Biochemist: A phenylalanine sits on a strand at the centre of this site, with helices on either side. The target is a tyrosine-specific protein phosphatase domain-containing protein from the Terrabacteria group, and the binder is a nanobody.

Target: MKISWIEPDLLAASGIPLDAKDMHSLYQQGIRVLLSLTEQPLFTQREITPALLTDLDMAYFHVPVPDQHPPTSDQAHAISQIVAQATAKKRPLLIHCHAGVGRTGTILHLYYLERGYTFEEAKAQIRRTRVQCILLSEEQLAFVRGFEK

Starting binder: QVQLQESGGGLVAAGGSLRLSCAASGNDFKYYTMGWYRQAPGKERELVASITSGGSTDYADSVKGRFTISRDNAKNTVYLAMASLKPEDTAVYYCAADALTLAARGLITEGTVLYWGQGTQVTVSS

Structural biologist: That is the target's Phe61, numbering each chain sequentially rather than by an antibody scheme. The binder's CDR3 pairs with that strand, while CDR1 lies near the target's Pro41. All structures and binding changes here are computed, not measured.

Biochemist: Would T112R, in CDR3, bind better or worse than the starting design?

Structural biologist: Worse, by prediction. Threonine touches the target's helix at Gln81, and arginine extends to Ala78 and Ile82. But binder Thr109 and Glu110 lose their backbone hydrogen bonds to target Gln85, and Thr109 leaves Phe61, which may outweigh the gain.

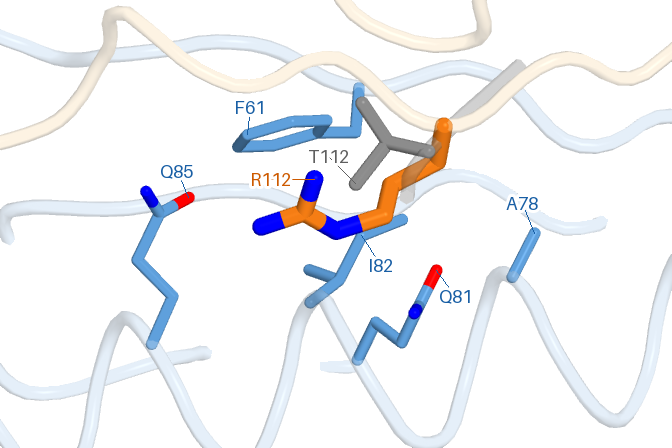
T112R near target Gln81, Ile82 and Gln85, with the old side chain gray, the new one orange and target residues blue. Each close-up shows one of several predicted models, with close polar atoms joined by dashes; some don't hold up in repeat predictions, and the text doesn't count them.

Biochemist: True or false: L107W, in CDR3, would cost some binding.

Structural biologist: False; predicted binding is about the same. Tryptophan keeps leucine's contacts with target Val33, Phe61 and Gln85 and adds Ala59, Ala86, Lys89 and Arg91. Binder Thr109 loses its hold on Phe61 and Gln85, perhaps cancelling that. The start remains the running best.

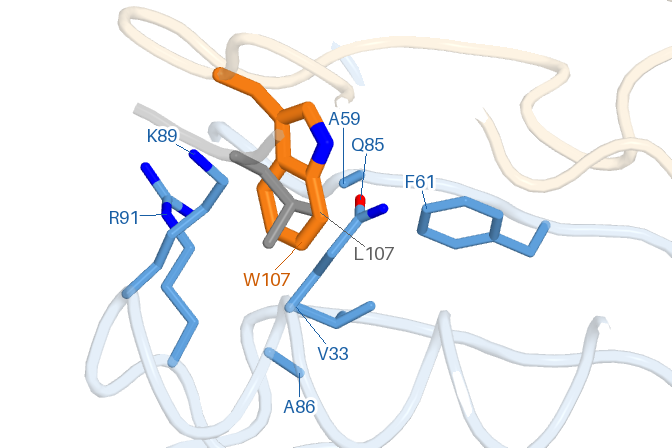
L107W among target Val33, Phe61, Gln85 and Lys89.

Biochemist: How would binding shift with A104L, V113I and L114P together?

Structural biologist: It would likely weaken sharply, with no reliable pose. In the running best, these CDR3 residues lie against target Ala59, barely near Ala78, and against Val63 and Gln75, respectively. Proline could distort the backbone, but no single change can be blamed.

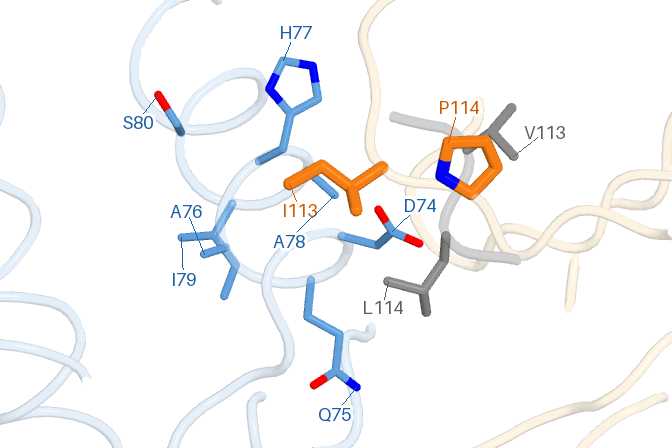
L114P and V113I laid onto the earlier pose, near target Gln75 and Ala78.

Biochemist: Does G111W, in CDR3, leave affinity intact?

Structural biologist: No, predicted affinity drops. Glycine only grazes the target's helix, whereas tryptophan packs against Gln81 and hydrogen-bonds to it through the backbone. Binder Leu107 and Thr109 both leave Phe61, and Thr109 loses its bond to Gln85, suggesting the bulk displaces the loop.

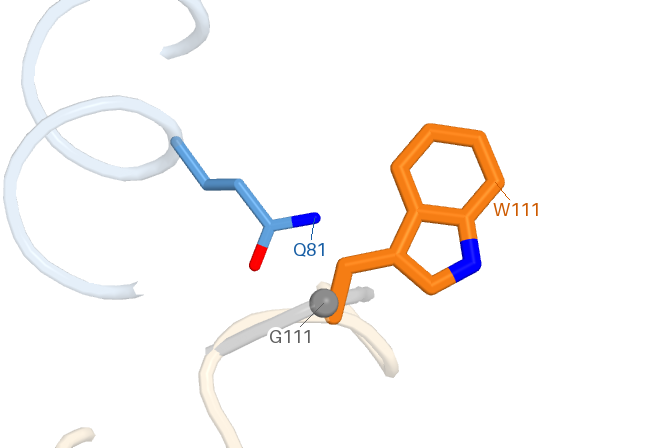
G111W beside target Gln81.

Biochemist: What affinity change is expected for L114W?

Structural biologist: A large decrease, and the model cannot place the binder with confidence. Leucine fits against target Val63 and Gln75, where an indole may have no room.

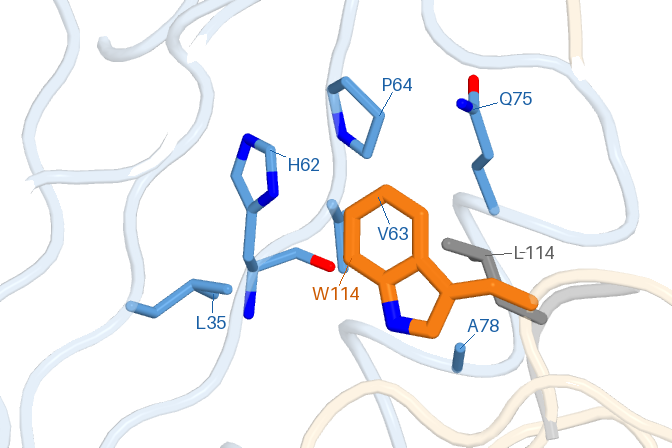
L114W laid onto the earlier pose, near target Val63 and Gln75.

Biochemist: Which direction does binding move with Y31F, in CDR1?

Structural biologist: It stays about flat in the prediction. Tyrosine touches target Pro41 and Phe43, while phenylalanine keeps only Pro41. The hydroxyl appears dispensable.

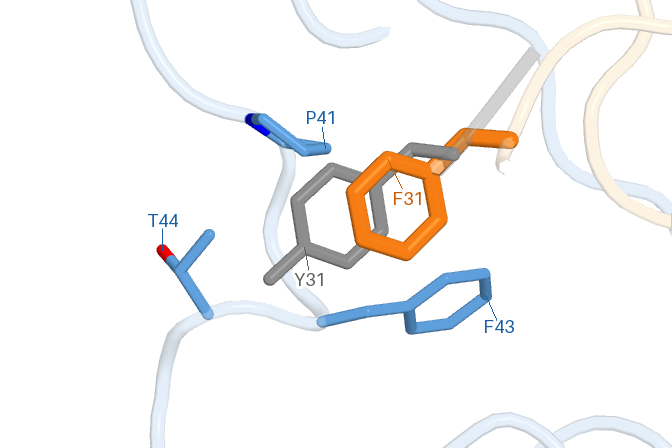
Y31F beside target Pro41 and Phe43.

Biochemist: Would D28S, also in CDR1, bind better or worse than the running best?

Structural biologist: Neither; it is modelled as about the same. Aspartate rests on target Pro41, and serine merely brushes it and Gln40. Binder Thr109 also loses its bond to Gln85, so neither contact seems essential alone.

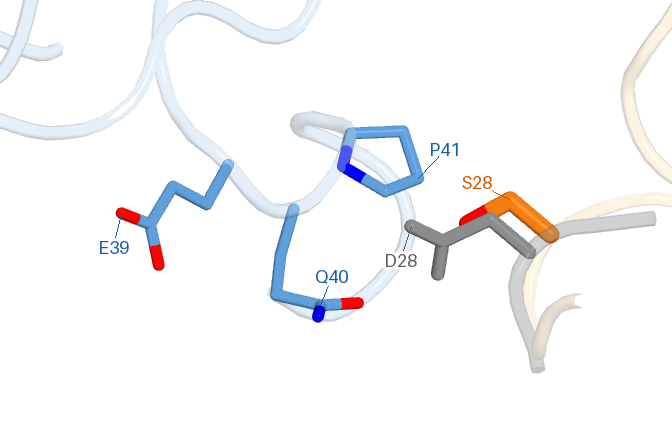
D28S near target Gln40 and Pro41.

Biochemist: True or false: L114Y would cost some binding.

Structural biologist: True; the predicted loss is large, leaving no dependable pose. As with tryptophan, an aromatic ring seems ill suited to leucine's place against target Val63 and Gln75.

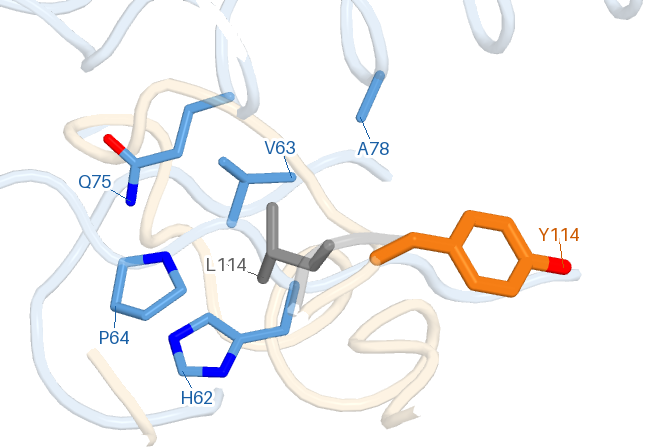
L114Y laid onto the earlier pose, near target Val63 and Gln75.

Biochemist: How would binding shift if CDR3 took on L100R, L102F and T112I?

Structural biologist: It would likely weaken. Arg100 still packs on target Phe61, Phe102 adds Thr54 to its Pro50 and Leu53 contacts, and Ile112 covers more of the helix around Gln81. Yet binder Leu107 leaves Phe61 and Gln85, and Ala104 moves from target Ala59 to Asp57. The loop seems to resettle less favorably, though the cause isn't isolated.

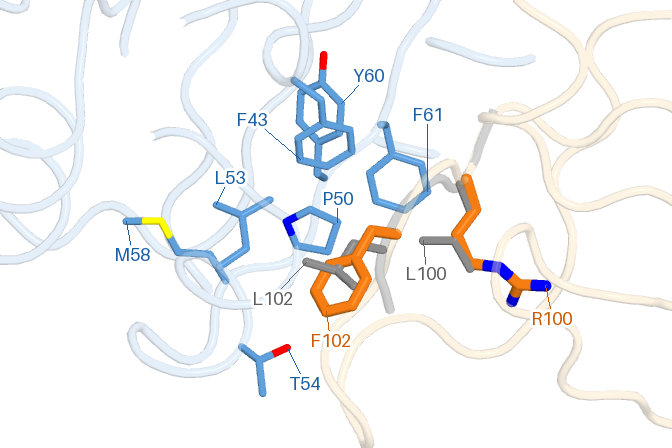
L102F and L100R near target Pro50, Leu53, Thr54 and Phe61.

Biochemist: Does combining Y31D, L107W and T112R leave affinity intact?

Structural biologist: Predicted affinity actually increases, making this variant the running best. Asp31 gives up most of tyrosine's contact, while Trp107 spreads from target Val33 and Phe61 to Lys89. Arg112 now packs on Phe61 and hydrogen-bonds to Gln85, both of which binder Thr109 releases. The binder's Gly106 backbone also bonds to Lys89. Neither L107W nor T112R helps alone, so they may cooperate, although Y31D could contribute.

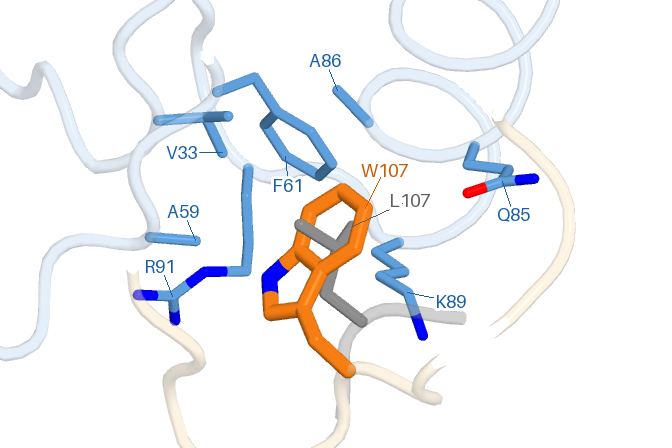
L107W among target Val33, Ala59, Phe61, Ala86 and Lys89.

Biochemist: From there, what affinity change is expected for Y32T, G106D and L114V?

Structural biologist: A large decrease, with no trustworthy pose. In the running best, Tyr32 skims target His62, Gly106 bonds to Lys89, and Leu114 contacts Val63, Gln75 and Ala78. Aspartate might strain the loop or valine fall short, but their effects can't be separated.

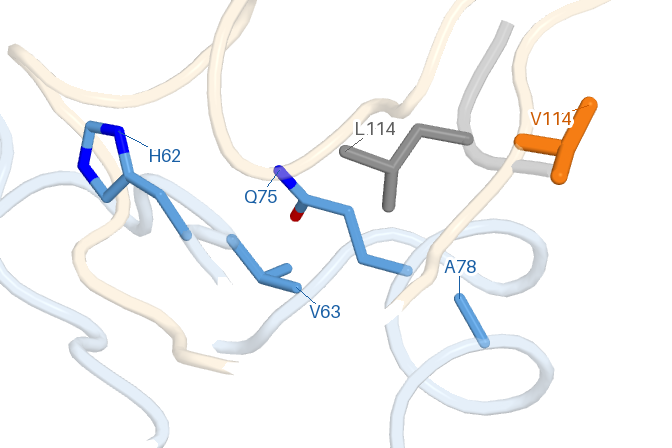
L114V laid onto the earlier pose, near target Val63, Gln75 and Ala78.

Biochemist: Which direction does binding move with L100V?

Structural biologist: Steeply downward in the prediction, and the pose becomes uncertain. Leucine lies on target Phe61, as the long arginine can. Shorter, beta-branched valine may not reach the ring properly.

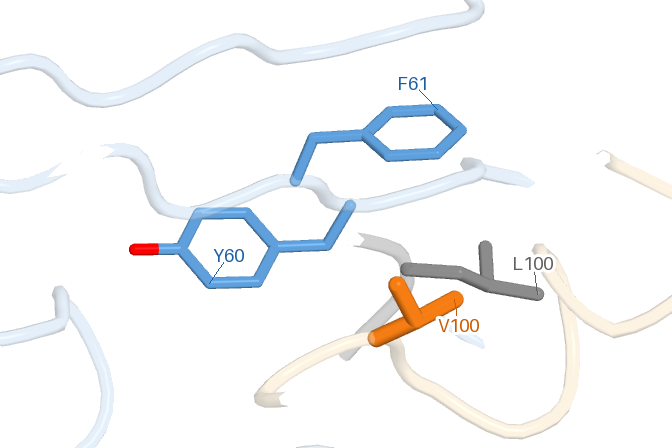
L100V beside target Tyr60 and Phe61.

Biochemist: Would A99G, in CDR3, bind better or worse than the running best?

Structural biologist: Far worse, by prediction, with no settled placement. Alanine forms a backbone hydrogen bond with target His62. Glycine could too, but losing the methyl may loosen both the strand pairing and nearby packing.

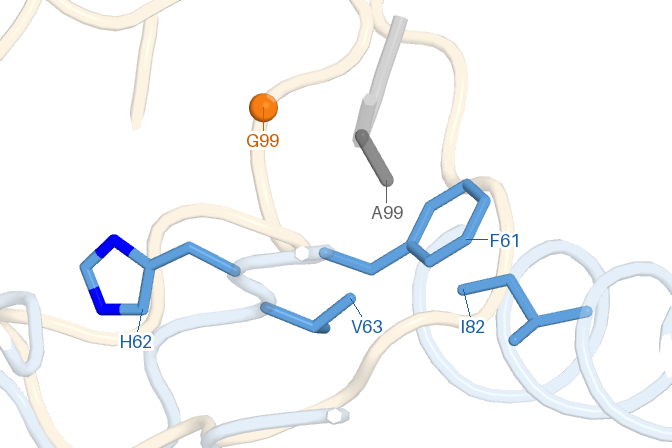
A99G laid onto the earlier pose, near target Phe61 and His62.

Biochemist: True or false: L102A would cost some binding.

Structural biologist: False; it gains predicted binding and becomes the running best. Leucine touches target Pro50 and Leu53 and pairs with Tyr60 through the backbone. Alanine drops Pro50, keeps Leu53 and packs against Tyr60. A small side chain may seat the loop more comfortably, though the contacts don't establish that.

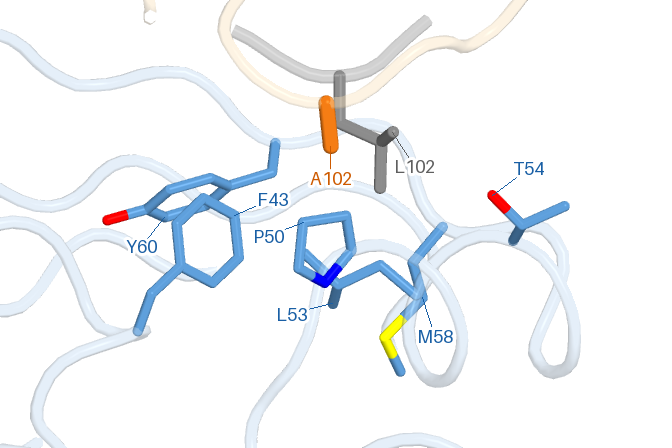
L102A near target Pro50, Leu53 and Tyr60.

Biochemist: How would binding shift with A99E, A103S and E110Y, all in CDR3?

Structural biologist: It would likely weaken greatly; no convincing pose emerges. In the running best, Ala99 packs on target Phe61, Ala103 hardly meets Thr54, and Glu110 bonds to Gln85 and forms a salt bridge with Lys89. Crowding a charge against Phe61 or losing that bridge could each hurt.

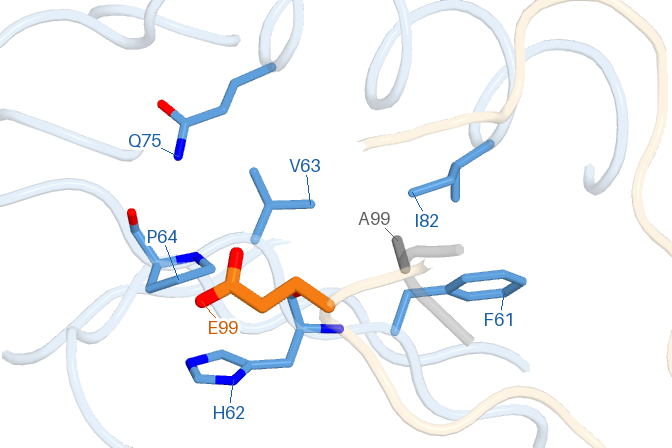
A99E laid onto the earlier pose, near target Phe61, His62 and Val63.

Biochemist: Does D31I leave affinity intact?

Structural biologist: Predicted affinity actually rises, and the change is kept. Aspartate has no steady contact, while isoleucine packs on target Pro41, whose nonpolar ring plausibly suits it. Binder Tyr32 also gains packing and a hydrogen bond with target His62.

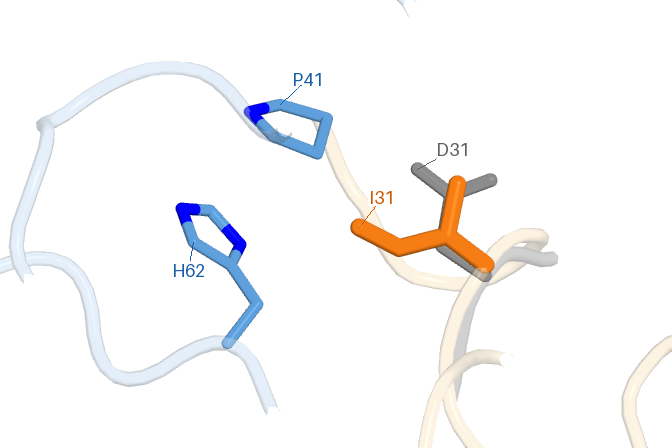
D31I with target Pro41 and His62.

Biochemist: Which design is best overall?

Structural biologist: That one, carrying Y31I, L102A, L107W and T112R relative to the start. It is predicted to bind far better, with a confidently modelled interface.

Final binder: QVQLQESGGGLVAAGGSLRLSCAASGNDFKIYTMGWYRQAPGKERELVASITSGGSTDYADSVKGRFTISRDNAKNTVYLAMASLKPEDTAVYYCAADALTAAARGWITEGRVLYWGQGTQVTVSS

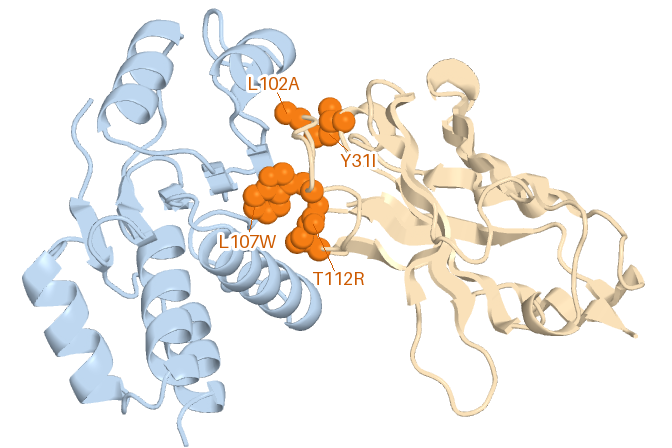
The final complex, target pale blue and binder pale orange, with side chains that differ from the start as orange spheres.

Biochemist: What does this target want from a binder?

Structural biologist: The predictions favor backbone pairing with target Tyr60 and His62, with Phe61 surrounded by binder Ala99, Leu100, Trp107 and Arg112. They favor tryptophan at 107 and arginine at 112 as a pair, alanine at 102, and leucine at 114 against target Val63. In the best model, binder Glu110 pairs with target Lys89, Tyr32 bonds to His62, and isoleucine at 31 suits Pro41 better than aspartate does.

They disfavor aromatics at 114, tryptophan at 111, and trimming Ala99 to glycine or Leu100 to valine. Extra contacts seem to help only when the rest of CDR3 stays well seated around the target's Phe61 and Gln85.